# Designing a nanobody against a DUF2203 domain-containing protein

Our target is a DUF2203 domain-containing protein from an Acidobacteriota bacterium: MADSAAADKKRFTYDEAVRLLPEVRRITDAAYRAVDSASAEASTTEQAQAQVEALVTRWAQDVMALGLEVKGLWLVDFDSGSGYYCWQYPEEGLQFFHTYEEGFRGRTRIH

Our starting nanobody, numbered sequentially along its chain, is this: EVQLVESGGGLVQAGGSLRLSCVASGITFGLVEMAWYRQPPGNERDWVATIVEFITSYADSVKGRFTVSRDNAKNTLYLQMNSLEPEDTATYYCWDYWDSIWGQGTLVTVSS

Predicted complex (target, then binder):
């Protein structure tokens, strides 16, 4: 998220982010599976697109409600105050960090 | 190699409209956040608008006047600017989250 007007954004320690990750993974896995099912069940291309858009939007809203930033499909950043802990479904844990100036490709393994 | 190229800037009278384009090459377009920023003369670069999938967000100063969108088939990000004001005068930059890179910018001048 590039919107600096979101003055109520939360900052996370590594431990706080690790504790929250199971919930983020659960929400994301459910949305991922729902998108897959909606594509298989749709009777038209327009119907499939509308359902996927709604599911993805709902997922993003749920993630942002936890104080997190959505940076792409199934891609979530935890603001640490000095950069982002970066997680992309289905990564097992919170394994990557990048500075505010770096993008996804610039992330490095924490441990 | 990843490149972002902005275009569509120019001189326009207050109240007018412009559409800016940002053509991306060498990235996975549409999968990650992209944004527009602007740098007014003598000032720092300010955030303008962001798009992530189907979700858009805007700086308060441009809400209702500017619309960000993208066309994944053309690898192009757009900024439709309506009801332009002299305060919108700036160099406009496209940015992507994948590599955190900037284009070279396109100048917008809004005359009173």
């Amino acid at each position: 998220m590039a919107d600096s007007a979101a003055a109520d954004k939360k900052r996370f320690t590594y431990d706080e982010a690790v504790r929250l990750l199971p919930e983020v993974r659960r929400i994301t896995d459910a949305a991922y599976r729902a998108v897959d099912s909606a594509s298989a069940e749709a009777s038209t291309t327009e119907q499939a697109q509308a359902q996927v858009e709604a599911l993805v939007t709902r997922w993003a809203q749920d993630v942002m409600a936890l104080g997190l930033e959505v940076k792409g499909l199934w891609l979530v950043d935890f603001d640490s105050g000095s950069g982002y802990y970066c997680w992309q479904y289905p990564e097992e844990g919170l394994q990557f960090f990048h500075t505010y100036e770096e993008g996804f490709r610039g992330r490095t393994r924490i441990h | 190699e990843v490149q972002l190229v902005e275009s569509g800037g120019g001189l326009v009278q207050a109240g007018g409209s412009l559409r800016l384009s940002c053509v991306a090459s060498g990235i996975t377009f549409g999968l990650v956040e992209m944004a527009w920023y602007r740098q007014p003369p003598g000032n720092e670069r300010d955030w303008v608008a962001t798009i992530v999938e189907f979700i858009t967000s805007y700086a308060d100063s441009v809400k209702g006047r500017f619309t960000v969108s993208r066309d994944n088939a053309k690898n192009t990000l757009y900024l439709q600017m309506n009801s332009l004001e002299p305060e919108d005068t700036a160099t406009y930059y496209c940015w992507d989250y994948w590599d955190s890179i900037w284009g070279q910018g396109t100048l917008v001048t809004v005359s009173s």

Every structure here, and every rise, fall or tie in binding, is computed rather than measured.

## 1. E53K and D99V

We begin with a pair of substitutions, E53K in CDR2 and D99V in CDR3, and the design ranks far below the start. Originally, the binder's Glu53 rests against target Val56 and Leu73, while its Asp99 forms a salt bridge with target Arg105. With both acids gone, the nanobody cannot be placed reliably. Losing the salt bridge is a plausible cause, but we cannot separate the two changes.

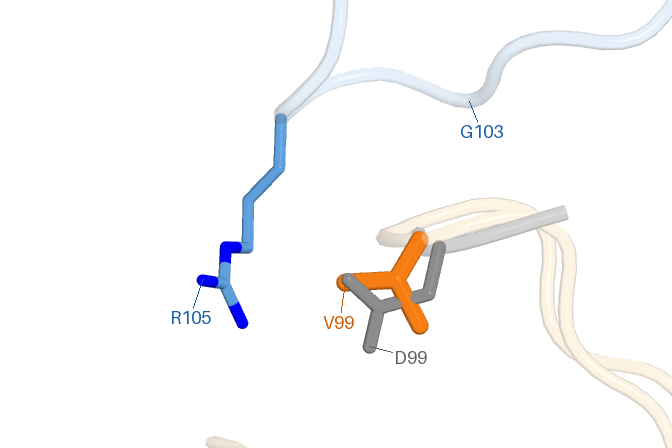
D99V beside target Gly103 and Arg105, with the old side chain in gray, the new one in orange and target residues in blue. Each close-up shows one of several predicted models, with close polar atoms joined by dashes; the description keeps to bonds found in a majority of the models.

## 2. V32A and W98M

Returning to the start, we try V32A in CDR1 with W98M in CDR3. Computed binding goes up. Binder position 32 only grazes the target, as valine or as alanine. At 98, tryptophan lies against target Phe104 and Arg105, whereas methionine lies against Leu75 and Phe104, keeping the backbone hydrogen bond to Arg105. The flexible chain may fit this hydrophobic patch better, although either substitution could be responsible. We carry both forward in the current lead.

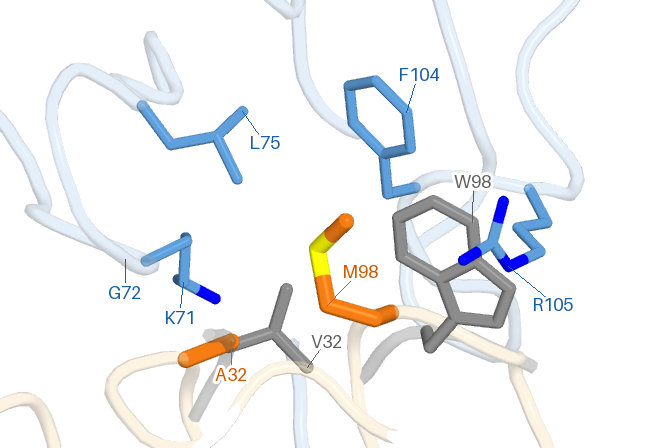
W98M and V32A with target Lys71, Gly72, Leu75, Phe104 and Arg105.

## 3. W95Y and D99Q

Next come W95Y and D99Q, both in CDR3, and this design ranks lower than the current lead. The binder's Trp95 leans on target Glu102, while tyrosine instead hydrogen-bonds to the backbone of Glu102 and Gly103. Glutamine at 99 still reaches target Arg105, but with a hydrogen bond in place of the salt bridge. The new polar contacts apparently fail to repay what the pair gives up.

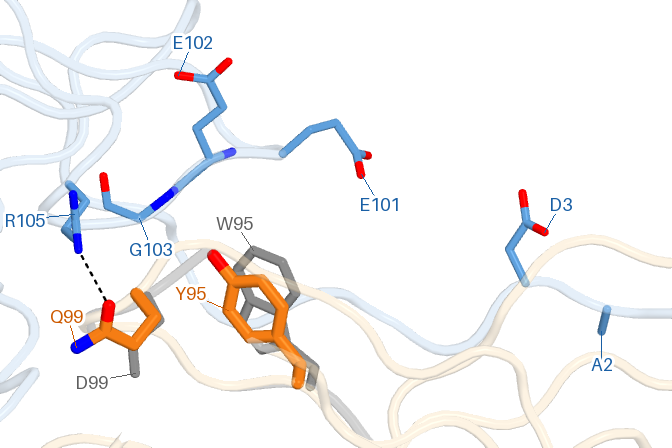
W95Y and D99Q near target Glu101, Glu102, Gly103 and Arg105.

## 4. F29Y

With F29Y in CDR1, computed binding stays about the same. Neither ring makes lasting contact with the target, so the added hydroxyl presumably has nothing to work with. Some CDR3 contacts shift without net benefit, and we keep Phe29.

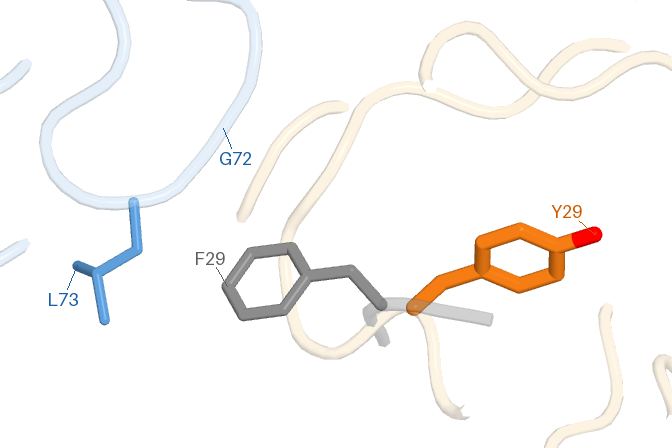
F29Y shown with target Gly72 and Leu73.

## 5. E33D

E33D shortens a CDR1 side chain by one carbon, and computed binding goes down. The binder's Glu33 pairs backbone to backbone with target Lys71, lies along it and forms a salt bridge with it. Aspartate preserves the backbone bond and the packing but loses the salt bridge. Since the charge is the same, the likely problem is reach.

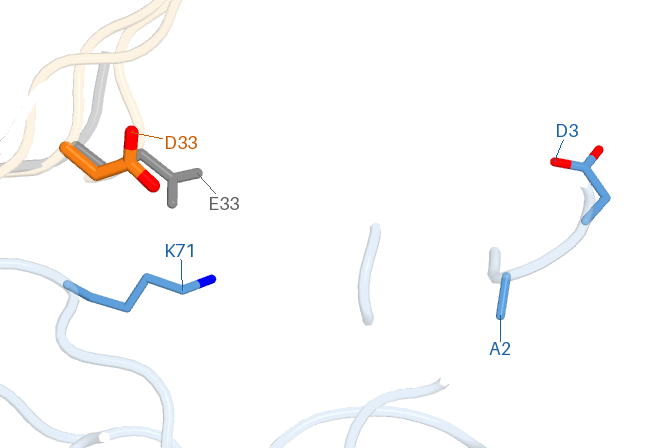
E33D with target Ala2, Asp3 and Lys71.

## 6. V52F

Now we move to CDR2 with V52F, which ranks lower. The binder's Val52 sits against target Val70 and Lys71. Phenylalanine spreads across Val56, Trp59, Val70, Gly72 and Leu73, but it leaves Lys71, and that lysine's salt bridge with binder Glu33 disappears. So a side chain can touch more of the target and still do worse, perhaps because its bulk disturbs its neighbors.

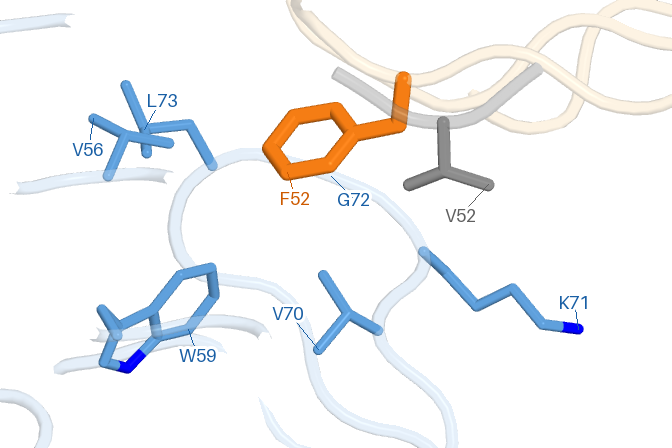
V52F among target Val56, Trp59, Val70, Lys71, Gly72 and Leu73.

## 7. F54D and Y97D

When we combine F54D in CDR2 with Y97D in CDR3, computed binding drops steeply. The model finds no trustworthy arrangement for the complex, so consider what is removed. The binder's Phe54 covers Glu53 and Val56 on a target helix. Its Tyr97 nestles among target Lys71, His98, Gly103 and Phe104, hydrogen-bonding to Asp77, His98 and the Phe104 backbone. Small, charged aspartates are probably poor replacements for these rings, though we cannot say which loss matters more.

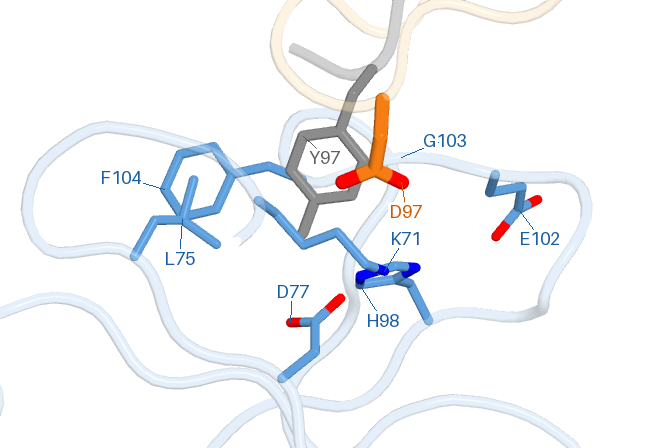
Y97D with target Lys71, Leu75, Asp77, His98 and Phe104.

## 8. W95H and M98Y

The design carrying W95H and M98Y in CDR3 ranks below the current lead. Histidine gives up tryptophan's contact with target Glu102 and merely brushes Glu101. Tyrosine at 98 holds on to target Phe104 and the Arg105 backbone but loses Leu75. Binder Val52 also slips off target Val70 and Lys71. Looser packing may explain the result, with the blame unresolved between the substitutions.

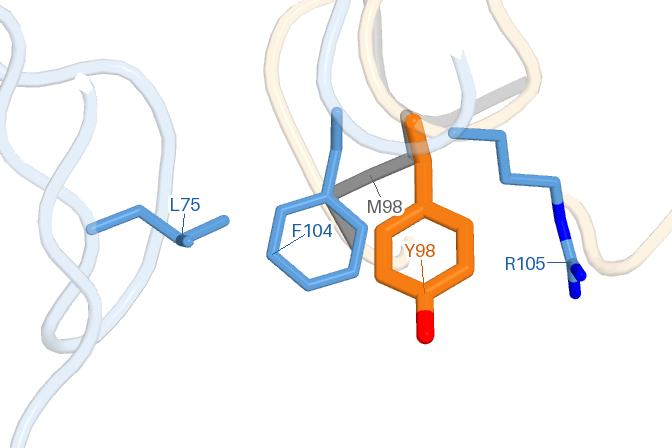
M98Y beside target Leu75, Phe104 and Arg105.

## 9. D99E

D99E lengthens a CDR3 side chain by one carbon, and the design ranks higher. Both acids form a salt bridge with target Arg105, so the contacts alone do not explain the gain. Glutamate may simply meet the arginine at a more comfortable distance. The current lead now carries V32A, W98M and D99E.

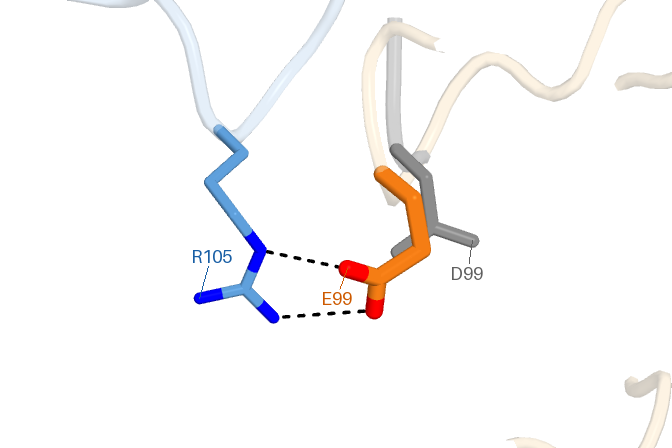
D99E beside target Arg105.

## 10. E33F

Back in CDR1, E33F sends computed binding far down. In the current lead, Glu33 lies along target Lys71 and shares a backbone hydrogen bond with it, although the salt bridge is not evident in this particular model. Phenylalanine leaves us without a dependable complex to inspect. Together with E33D, this suggests that the site prefers a long, flexible acid next to the lysine.

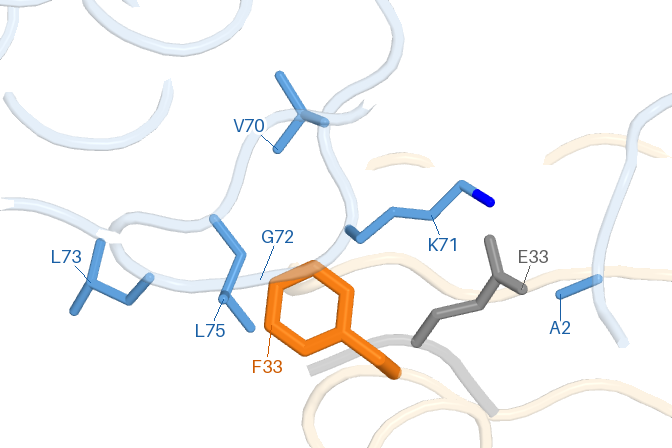
E33F laid onto the earlier design's pose, with target Val70, Lys71, Gly72, Leu73 and Leu75.

## 11. W95Y

Here we see W95Y on its own, and it ranks much lower. The binder's Trp95 now rests across target Glu102 and Gly103, and tyrosine trades that packing for a hydrogen bond to the Gly103 backbone. This time the cost belongs to a single substitution. The broad indole ring seems to cover this loop in a way smaller rings cannot, which also fits the earlier designs with tyrosine or histidine here.

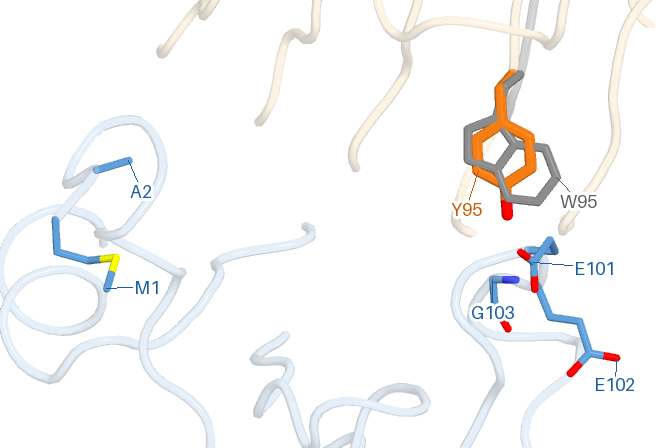
W95Y with target Met1, Ala2, Glu101, Glu102 and Gly103.

## 12. V52L

With V52L in CDR2, computed binding falls. Leucine touches target Val70 and Lys71 just as valine does, so its own contacts offer no explanation. Next door, however, binder Glu53 loses touch with target Trp59, as it does with V52F. The extra carbon may be enough to nudge the loop.

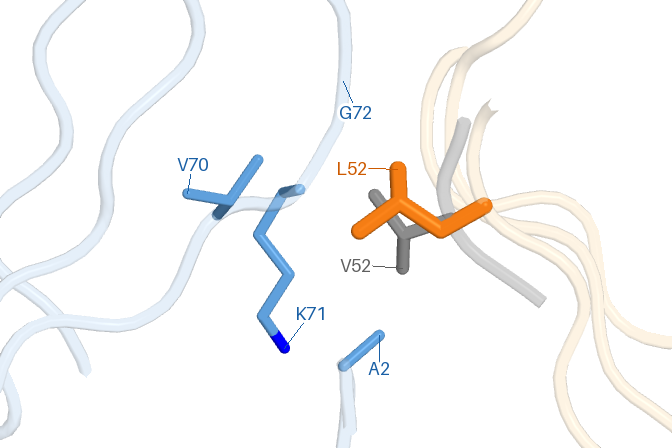
V52L near target Val70, Lys71 and Gly72.

## 13. V52R

At the same position, V52R ranks lower than the current lead. Arginine replaces valine's packing with a hydrogen bond to the backbone of target Val70, and it brings a positive charge close to target Lys71. Repulsion may contribute, but size is the likelier common thread: every replacement tried here is larger than valine, and each separates binder Glu53 from target Trp59.

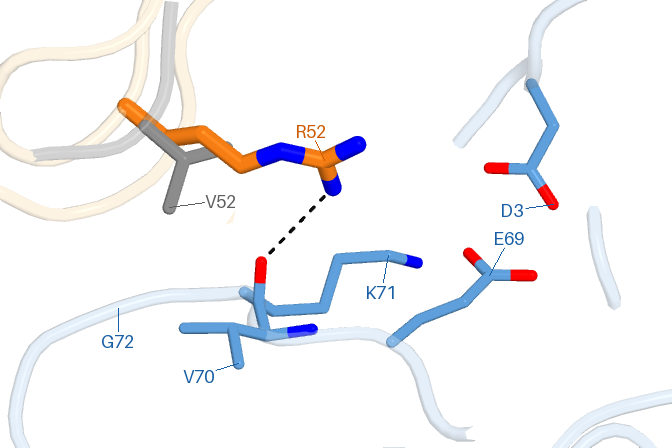
V52R with target Glu69, Val70, Lys71 and Gly72.

## 14. E99I

We turn to CDR3 for E99I, and computed binding goes down sharply. Glutamate forms a salt bridge with target Arg105, which isoleucine hardly reaches. Binder Ser100 picks up hydrogen bonds to the target backbone, evidently without making up the difference. With the change isolated, we have good reason to infer that position 99 needs its negative charge, consistent with the designs containing valine or glutamine there.

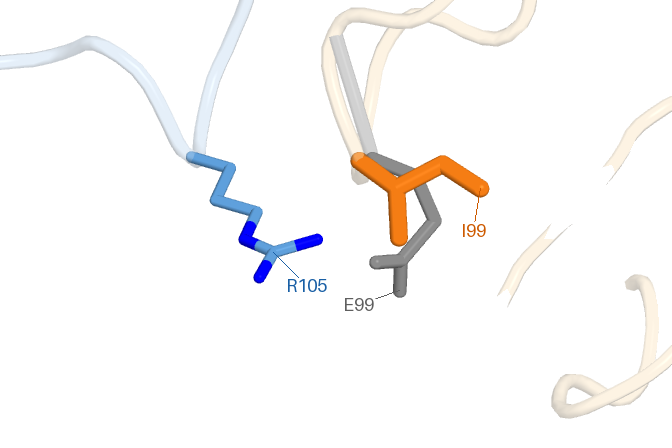
E99I beside target Arg105.

## 15. S100N

One residue along, S100N gives a lower-ranking design. Serine touches target Gly103 and hydrogen-bonds to its backbone. Asparagine does the same and adds contact with Glu102, so nothing local accounts for the decline. Farther away, binder Glu33 loses its packing against target Lys71, which may mean that the larger residue shifts how the nanobody sits.

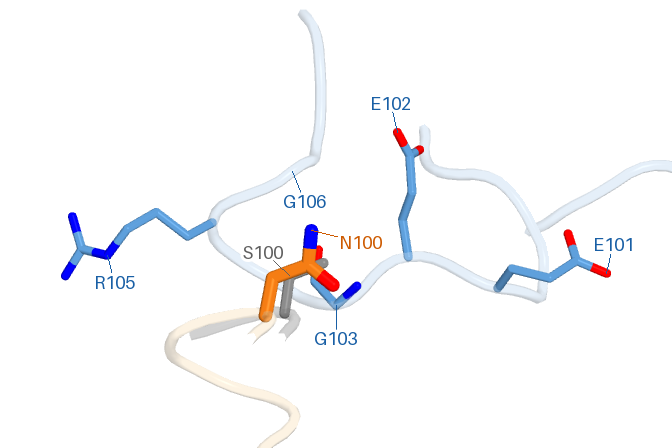
S100N near target Glu101, Glu102, Gly103 and Arg105.

## 16. S57T

S57T adds a methyl group in CDR2, and the design ranks about level with the current lead. Neither serine nor threonine engages the target consistently, which probably explains the indifference. Ser57 stays.

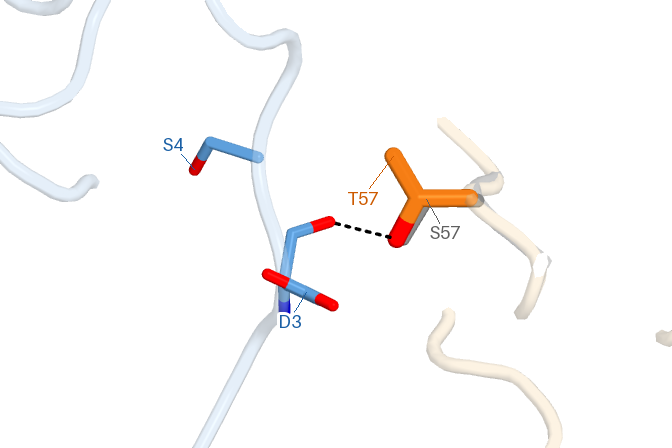
S57T shown with target Asp3 and Ser4.

## 17. E53L

With E53L, also in CDR2, computed binding rises. The binder's Glu53 lies against target Val56, Trp59 and Gly72 and hydrogen-bonds to the Leu73 backbone. Leucine gives up that bond, keeps the packing and extends it to target Val70 and Leu73, while binder Tyr97 regains contact with target Leu75. This patch is largely nonpolar, so leucine probably fills it without the cost of pulling a charged group out of water. We keep the substitution.

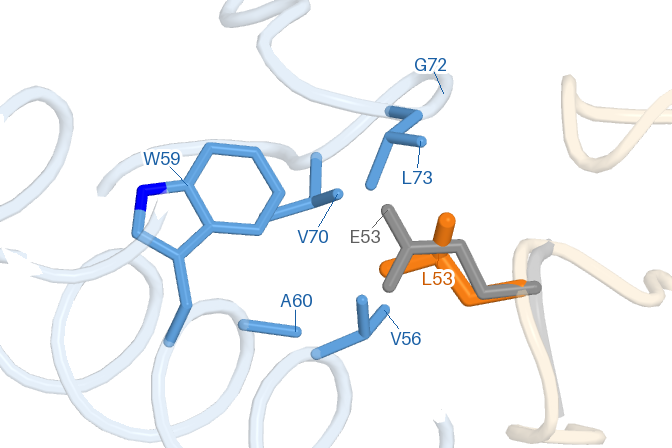
E53L among target Val56, Trp59, Val70, Gly72 and Leu73.

## What this target wants from a binder

The best design overall combines V32A, E53L, W98M and D99E. It ranks far higher than the start, and its interface is predicted with confidence.

Here is its sequence: EVQLVESGGGLVQAGGSLRLSCVASGITFGLAEMAWYRQPPGNERDWVATIVLFITSYADSVKGRFTVSRDNAKNTLYLQMNSLEPEDTATYYCWDYMESIWGQGTLVTVSS

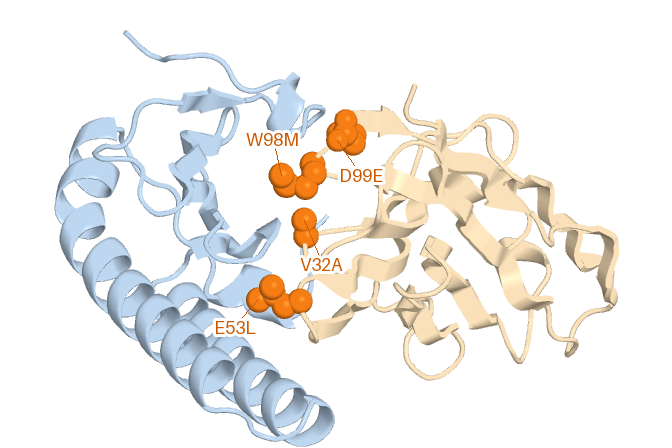
The whole final complex, with the target in pale blue, the binder in pale orange and side chains that differ from the start as orange spheres.

So what should you take away? In CDR2, the predictions favor hydrophobic side chains of well-matched size: a compact Val52 against target Val70 and Lys71, Leu53 in the patch around target Val56, Trp59 and Leu73, and Phe54 on the helix. In CDR1, they favor Glu33, long enough to pair with the charge of target Lys71.

In CDR3, they favor the broad ring of Trp95 over target Glu102 and Gly103, Tyr97 hydrogen-bonded to target Asp77 and His98, and Met98 against target Leu75 and Phe104. Position 99 does best with an acid facing target Arg105, preferably glutamate, and position 100 with the small serine. The case for binder Ala32, Phe54, Tyr97 and Met98 is less direct, because those positions change only in paired substitutions.

Conservative changes at binder positions 29 and 57, away from steady contact, make little predicted difference. What the predictions warn against is enlarging residue 52, shortening residue 33 or making it aromatic, shrinking the ring at 95, replacing the rings at 54 and 97 together with acids, and removing the negative charge at 99.